Biochemist: The target is a bacterial protein containing an RNA polymerase sigma-70 region 2 domain: MKDKLNILVEKANLGDRKALELVIIEIKDLVFNLSLKMLLFPEDAKDATQEILIKVITHLSTFNNKSQFKSWVYSVATNYLLTQKGKRSKEFAMPFEDYADLIDLGQSNEVRYSKNEGELSLLEEEVKVSCTQGLLLCLNDLDRIVYILTDILEFNGVEGAKILKITAENYRQILSRSRKKIRSFLNNKCGLANPKNPCRCTRKIDFLIDQKIVNPKKLRFAKFSNRSIDLVHQISDLENSIAIYRSTPSFPAPQAILKEIKKTLNID

The starting binder is this nanobody: EVKLVESGGGLVQPGGSLRLSCAASGSIFKLARMGWYRQTPGKQRDLVADIYILGVTDYGDSVKGRFTISRDNTKNTVYLQMNSLKPEDTAVYYCYGRYGRDLEYWGQGTQVTVSS

Computed backbone of the complex, before any changes:
């Protein structure tokens, strides 16, 4: 049975430009969300999203209608993300040992930047997301994308293996070692995962601003997510690492993405 | 234990160029905000340039457009390219590393003299 999106793809392949626009609208946010979680930096994620969407559109006729279109889009996206490095992502990536040192530096019991509780709440969320997403850059690209697909985007192992075009056994092995590395790090360093750890997201605010990792006037994540008033309701039965990453919002593509893609491909 | 060693100072004519280097010993160079300050006798140290972990740079107003800071994390080295040098750029130039609020390290300084 064909789904609604597959029908739009068929119409787009026949030259229906309105159908093509609807296809782009349906997939732009999932591509951006994956790219941002993989690359950390919005500028890198925007560039990746543009390139991935161009690949999807220019190879649209190669999609066979025997599978779900979104699964094929994820395959195109993951192939791109495994072969292309973001400029800022490449510069920030470091071994787990170095990241542990970064976590240990710059703890402060008082936040000097602001005493406004609303602004502090946004900065705390920005630090939480920056730190936990930045940790993923310590994983190699394959380990990182398997972790994102499974534990963040909630694909099962069969689905994830199909997206990456690897065996289910290989996928499971990669996931197991990725989970071990992330769990071990969070349990040893993150105060959200293990309250015995001294690190708290509020204690890192001043340091991350001082290092220009966080720009308080141009938030990367809290601004995108619009989660300033959301109450985080943690499920007590979930593993701490899964709960932490799933508390991170889905990130929509920048508003201008659709217009930029149409211009690049000369689509009216 | 971090040690910072500057090199590349010297005498140069007005309008000339000079490149300073700062080699860091120790394991956490790539985690540091690095920079250059300069000092003339009897005055406090002035910011020349900063470079942050992610490659963001800041410059003192008097050197913007003439000086460029860069870093090479594989060589644990920070560079200051100084172009269009003026007599008022004459100072001792100090390399500086900051590893959060608690740890600051300074080099011994290298003299730059701009004179005809």
């Amino acid at each position: 049975m064909k789904d609604k999106l597959n029908i739009l793809v068929e119409k787009a392949n026949l030259g229906d430009r309105k159908a093509l626009e609807l296809v782009i609208i349906e997939i732009k946010d999932l591509v951006f969300n994956l790219s941002l979680k993989m690359l950390l930096f919005p500028e890198d994620a925007k560039d990746a999203t543009q390139e991935i969407l161009i690949k999807v559109i220019t190879h649209l006729s190669t999609f066979n209608n025997k599978s779900q279109f979104k699964s094929w889009v994820y395959s195109v996206a993951t192939n791109y993300l495994l072969t292309q490095k973001g400029k800022r992502s490449k510069e920030f990536a470091m071994p787990f040992e170095d990241y542990a040192d970064l976590i240990d530096l710059g703890q402060s019991n008082e936040v000097r930047y602001s005493k406004n509780e609303g602004e502090l709440s946004l900065l705390e969320e920005e630090v939480k997301v920056s730190c936990t997403q930045g940790l993923l850059l310590c994983l190699n690209d394959l380990d990182r994308i398997v972790y994102i697909l499974t534990d963040i985007l909630e694909f099962n192992g069969v689905e994830g293996a199909k997206i990456l075009k690897i065996t289910a056994e290989n996928y499971r092995q990669i996931l197991s070692r990725s989970r071990k590395k992330i769990r071990s790090f969070l349990n040893n360093k993150c105060g959200l995962a293990n309250p015995k750890n001294p690190c708290r997201c509020t204690r890192k605010i001043d340091f991350l601003i001082d290092q220009k990792i966080v720009n308080p006037k141009k938030l990367r994540f809290a601004k995108f997510s619009n989660r300033s008033i959301d109450l985080v309701h943690q499920i007590s039965d979930l593993e701490n690492s899964i709960a932490i990453y799933r508390s991170t919002p889905s990130f929509p593509a920048p508003q201008a993405i659709l217009k930029e893609i149409k211009k690049t491909l000369n689509i009216d | 234990e971090v040690k910072l060693v500057e090199s590349g100072g010297g005498l140069v004519q007005p309008g000339g160029s000079l490149r300073l280097s700062c080699a860091a010993s120790g394991s956490i160079f790539k985690l540091a905000r690095m920079g250059w300050y300069r000092q003339t006798p009897g005055k406090q140290r002035d910011l020349v340039a900063d470079i942050y972990i992610l490659g963001v740079t800041d410059y003192g107003d008097s050197v913007k457009g003439r000086f460029t800071i860069s870093r090479d994390n594989t060589k644990n080295t920070v560079y200051l390219q100084m172009n269009s040098l003026k007599p008022e750029d004459t100072a001792v130039y100090y390399c500086y590393g900051r590893y959060g609020r608690d740890l600051e390290y300074w080099g011994q300084g290298t003299q730059v003299t701009v004179s005809s």

Where does it sit?

Structural biologist: On helices and loops where the target's hydrophobic Phe92, Leu102, Leu105 and Ile213 lie among polar residues such as Asp98, Asp210, Gln211 and Lys212. All three of the binder's CDR loops take part. Numbering is sequential along each chain, not an antibody scheme. Every structure and outcome here is a computed prediction, untested by experiment.

Biochemist: Does swapping the binder's Tyr52 to Glu and Arg101 to Gly make the association less stable?

Structural biologist: Yes, it is predicted to be far less stable, so the parent sequence stays. Tyr52 in CDR2 lies against the target's Gln211 and Lys212, and Arg101 in CDR3 against its Arg112. The variant cannot be placed reliably. Losing the aromatic ring or loosening CDR3 with glycine could be responsible.

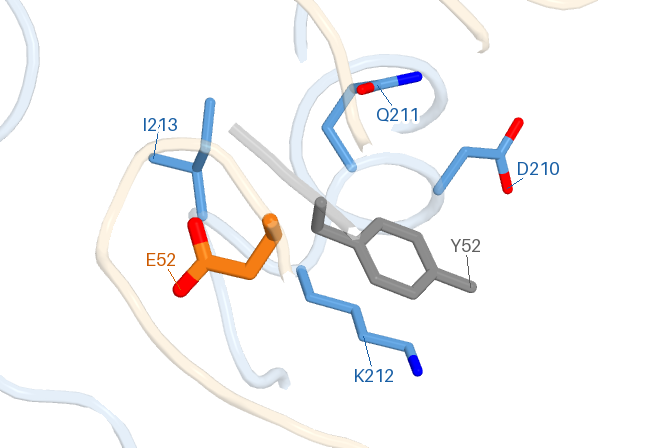
Tyr52 to Glu near the target's Gln211 and Lys212, with the old side chain gray, the new one orange and target residues blue. The close-ups each come from a single predicted structure, whose polar contacts are dashed; some don't hold up in repeat predictions, and the text doesn't count them.

Biochemist: Does the variant with Tyr99 to Phe and Arg101 to Tyr show enhanced affinity?

Structural biologist: No, predicted affinity is comparable, and neither swap is kept. In CDR3, either ring at 99 only grazes the target's Leu105. Tyr101 removes a positive charge beside the target's Arg112 and also reaches its Asp206, without evident net benefit.

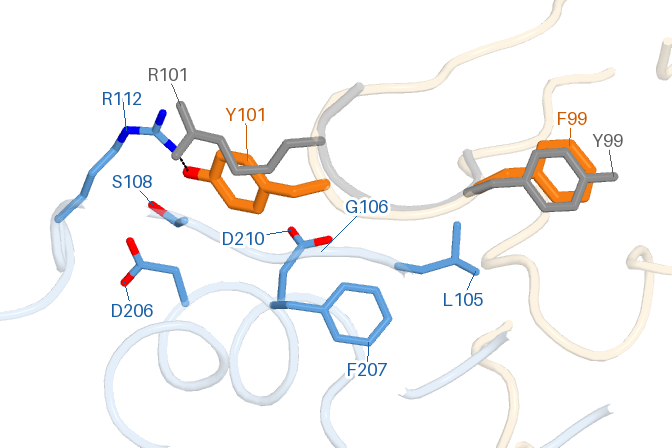
Tyr99 to Phe and Arg101 to Tyr, with the target's Leu105, Arg112 and Asp206.

Biochemist: Tell me whether Ile28 to Met with Arg33 to Ile improves affinity.

Structural biologist: Yes, modelled affinity improves, and this becomes the parent sequence. Both CDR1 positions had little contact. Met28 now rests on the target's Asp101 and Leu105, and Ile33 on its Gln211, which also gains a hydrogen bond with the binder's Leu31 backbone. Closer nonpolar packing probably helps, but neither swap can be credited alone.

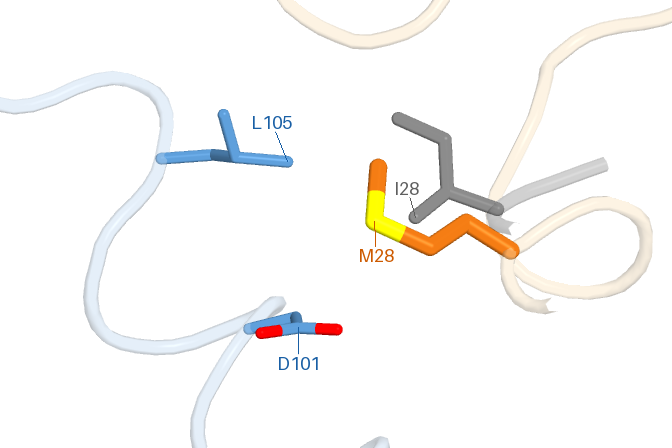
Ile28 to Met beside the target's Asp101 and Leu105.

Biochemist: Would Ile33 to Asn with Leu54 to Phe make the binder better?

Structural biologist: Probably not; it looks worse, and both are dropped. Polar Asn33 keeps little of isoleucine's contact with the target's Gln211. In CDR2, Phe54 trades the target's Phe41 for Met94, Leu102 and Ile213, but the binder shifts and its Leu31 loses the hydrogen bond to Gln211.

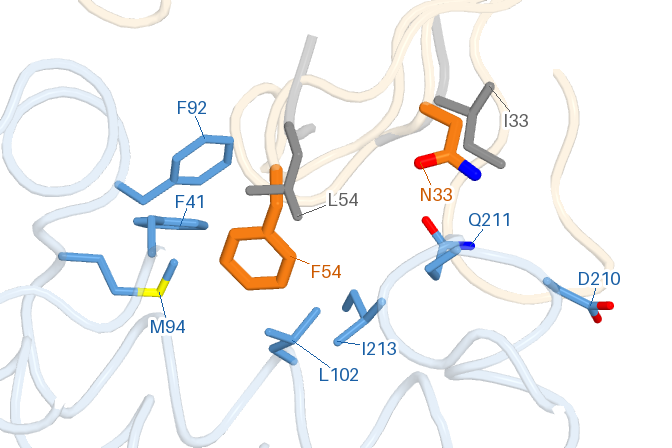
Ile33 to Asn and Leu54 to Phe, with the target's Phe92, Met94, Leu102 and Gln211.

Biochemist: Would you expect Ile53 to Pro to destabilise the complex?

Structural biologist: No, the complex is likely stabilised by a large margin, so proline joins the parent sequence. It keeps isoleucine's contacts with the target's Phe92 and Ile213 and adds Gln211. The binder's Ser27 also gains a hydrogen bond to the target's Asp98. Proline restricts the backbone, so it may hold CDR2 in a shape that suits this patch.

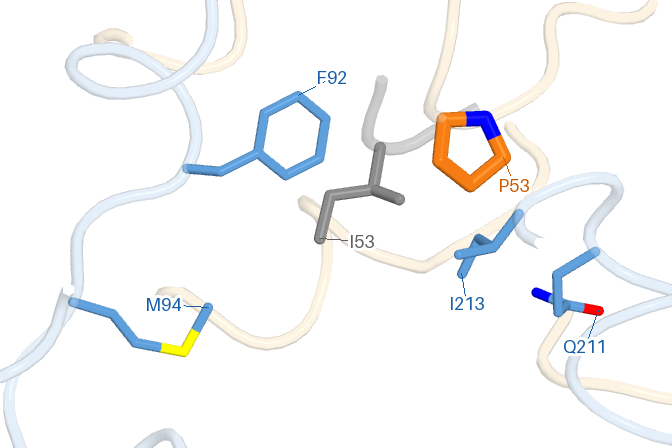
Ile53 to Pro among the target's Phe92, Gln211 and Ile213.

Biochemist: Does Ala32 to Ser make the association less stable?

Structural biologist: No, the predicted association becomes more stable, and Ser32 is carried forward. Its own contacts don't explain why: both residues merely brush the target's Gln211. The effect may be indirect, since the binder's Tyr99 gains a hydrogen bond to the target's Leu102 backbone.

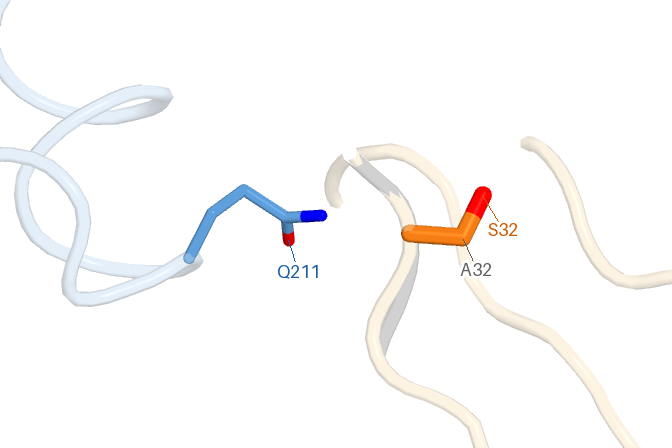
Ala32 to Ser beside the target's Gln211.

Biochemist: Does Leu54 to Glu with Tyr99 to Trp enhance affinity over the parent sequence?

Structural biologist: No, computed affinity is diminished, so neither stays. Glu54 forms a salt bridge with the target's Arg220 but gives up leucine's packing on Arg88, Phe92 and Ile213. Trp99 still covers the target's Leu102, Leu105 and Phe207, without tyrosine's hydrogen bond. Either loss could outweigh the new charge pair.

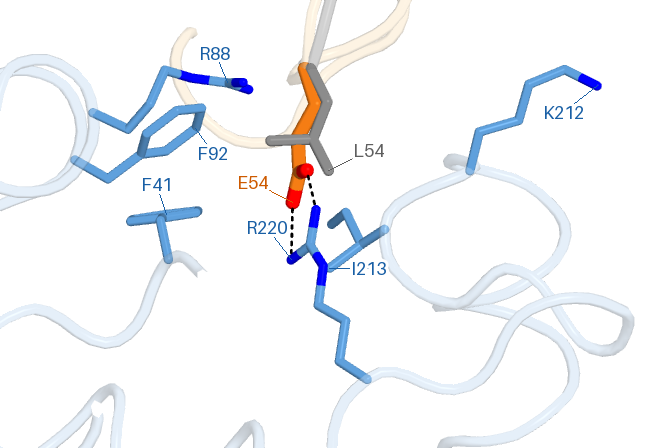
Leu54 to Glu, with the target's Arg88, Phe92, Ile213 and Arg220.

Biochemist: Tell me whether Tyr99 to Arg improves affinity.

Structural biologist: No, predicted affinity drops sharply, and tyrosine stays. Arginine keeps only the target's Leu105, losing Phe207 and both the packing and the hydrogen bond at Leu102. A flexible, charged side chain seems a poor substitute for a ring on this hydrophobic surface.

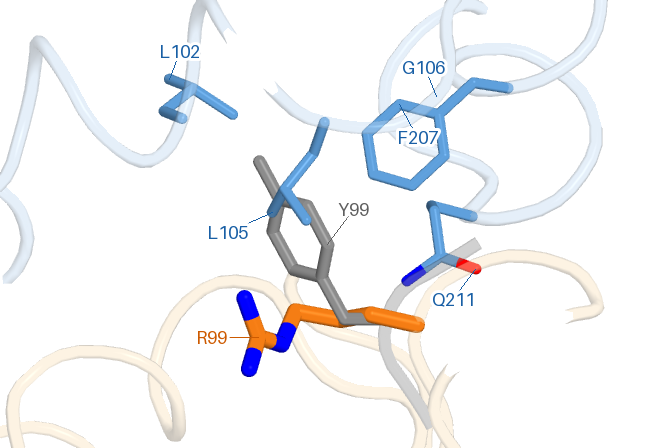
Tyr99 to Arg near the target's Leu102, Leu105 and Phe207.

Biochemist: Would Pro53 to Arg make the binder better?

Structural biologist: Probably not; it looks far worse and is discarded. Arginine hydrogen-bonds to the target's Phe92 backbone but abandons Gln211 and Ile213. The binder moves, and its Ser27 leaves the target's Asp98. The spot appears to suit something compact.

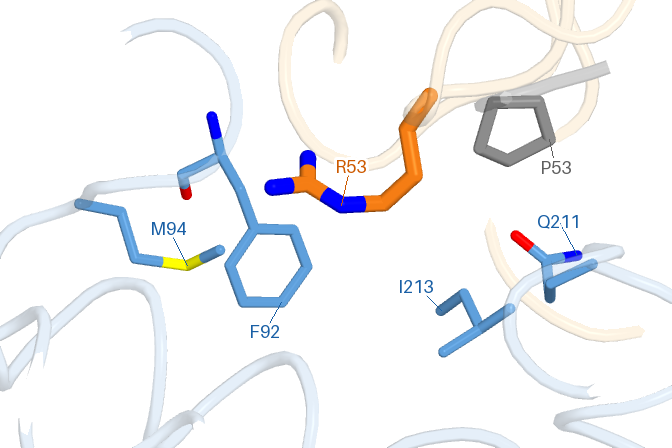
Pro53 to Arg, with the target's Phe92, Gln211 and Ile213.

Biochemist: Would you expect Leu31 to Asn with Pro53 to Glu to destabilise the complex?

Structural biologist: Yes, probably severely, so the parent sequence stands. No dependable binding position emerges. Leu31 in CDR1 normally nestles against the target's Phe92, Leu102 and Ile213, two of which Pro53 shares. Polar replacements plausibly spoil that hydrophobic cluster, though their separate effects are unknown.

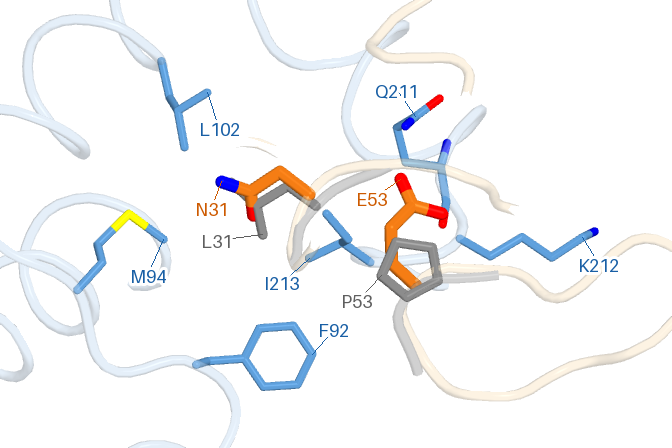
Leu31 to Asn and Pro53 to Glu, laid onto the parent sequence's pose beside the target's Phe92, Leu102 and Ile213.

Biochemist: Does the binder's Leu103 to Ile make the association less stable?

Structural biologist: No, modelled stability is about the same, and leucine is retained. Isoleucine makes fuller contact with the target's Leu105, but this CDR3 position seems peripheral.

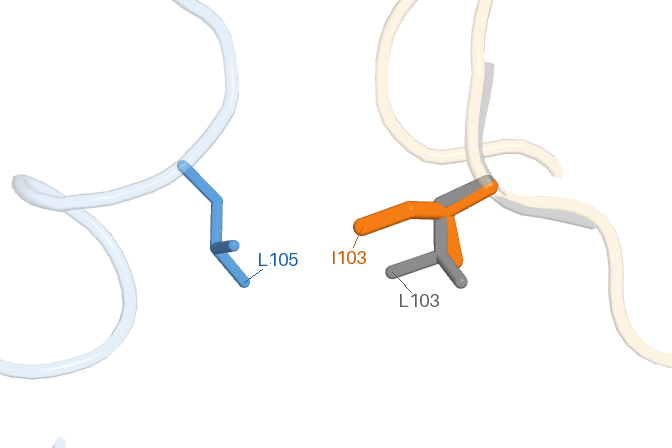
Leu103 to Ile next to the target's Leu105.

Biochemist: Does returning Pro53 to Ile enhance affinity?

Structural biologist: No, expected affinity is diminished, and proline remains. Isoleucine now only skims the target's Phe92, Leu102 and Gln211, the binder shifts, and its Ser27 again loses the target's Asp98. Hydrophobicity alone seems insufficient; proline's shape probably matters.

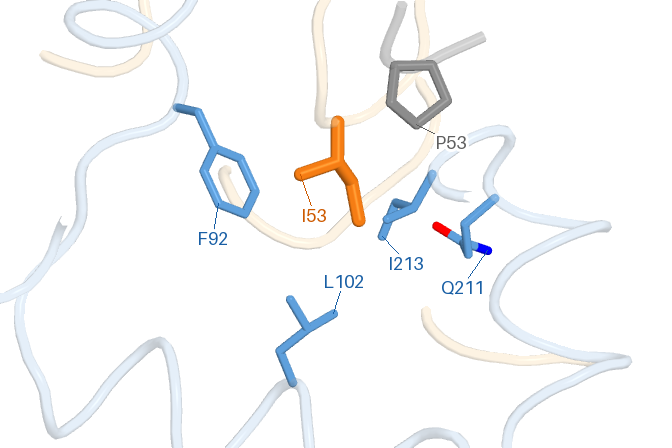
Pro53 to Ile, with the target's Phe92, Leu102, Gln211 and Ile213.

Biochemist: Tell me whether Leu54 to Phe alone improves affinity.

Structural biologist: No, predicted affinity is steady, so leucine stays. Phenylalanine preserves the contacts with the target's Phe92 and Ile213 and the backbone hydrogen bond to Arg88. It adds Phe41, while the binder's Pro53 loses some packing. This casts suspicion on Asn33 in the earlier paired step, although the parent sequence differed then.

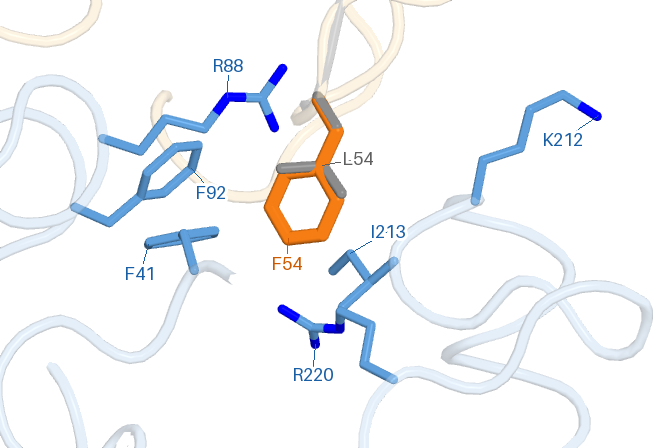
Leu54 to Phe among the target's Phe41, Arg88, Phe92 and Ile213.

Biochemist: Would Leu31 to Pro make the binder better?

Structural biologist: Probably not; it looks much worse and is not kept. Proline retains the target's Leu102 and the backbone hydrogen bond to Gln211, but no longer touches Phe92 or Ile213. Leucine's reach seems necessary, and proline may also distort CDR1.

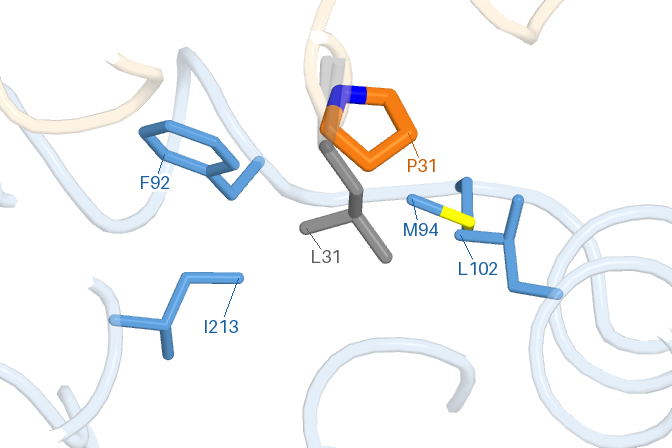
Leu31 to Pro, with the target's Phe92, Leu102 and Ile213.

Biochemist: Which design comes out best overall?

Structural biologist: The one carrying Ile28 to Met, Ala32 to Ser, Arg33 to Ile and Ile53 to Pro, predicted to be far better than the start: EVKLVESGGGLVQPGGSLRLSCAASGSMFKLSIMGWYRQTPGKQRDLVADIYPLGVTDYGDSVKGRFTISRDNTKNTVYLQMNSLKPEDTAVYYCYGRYGRDLEYWGQGTQVTVSS

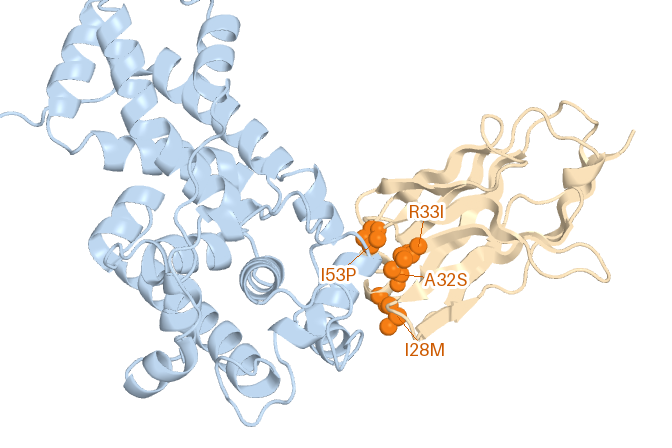
The whole final complex, target pale blue and binder pale orange, with side chains that differ from the start as orange spheres.

Biochemist: What does this target want from a binder?

Structural biologist: The predictions favor nonpolar cover for its Phe92, Leu102 and Ile213, supplied by the binder's Leu31, a compact, rigid Pro53, and Leu or Phe at 54. They favor Tyr99 against the target's Leu102, Leu105 and Phe207, with its hydrogen bond intact. The target's Gln211 anchors the polar side, hydrogen-bonding to the binder's backbone at 31, 98 and 100 while Ile33 and Tyr52 lie against it. The binder's Met28 and Ser32 are worth keeping, though their roles are less certain. The predictions argue against proline at 31, against replacing it at 53, and against charged side chains on the hydrophobic patches, even when they offer a new salt bridge or hydrogen bond.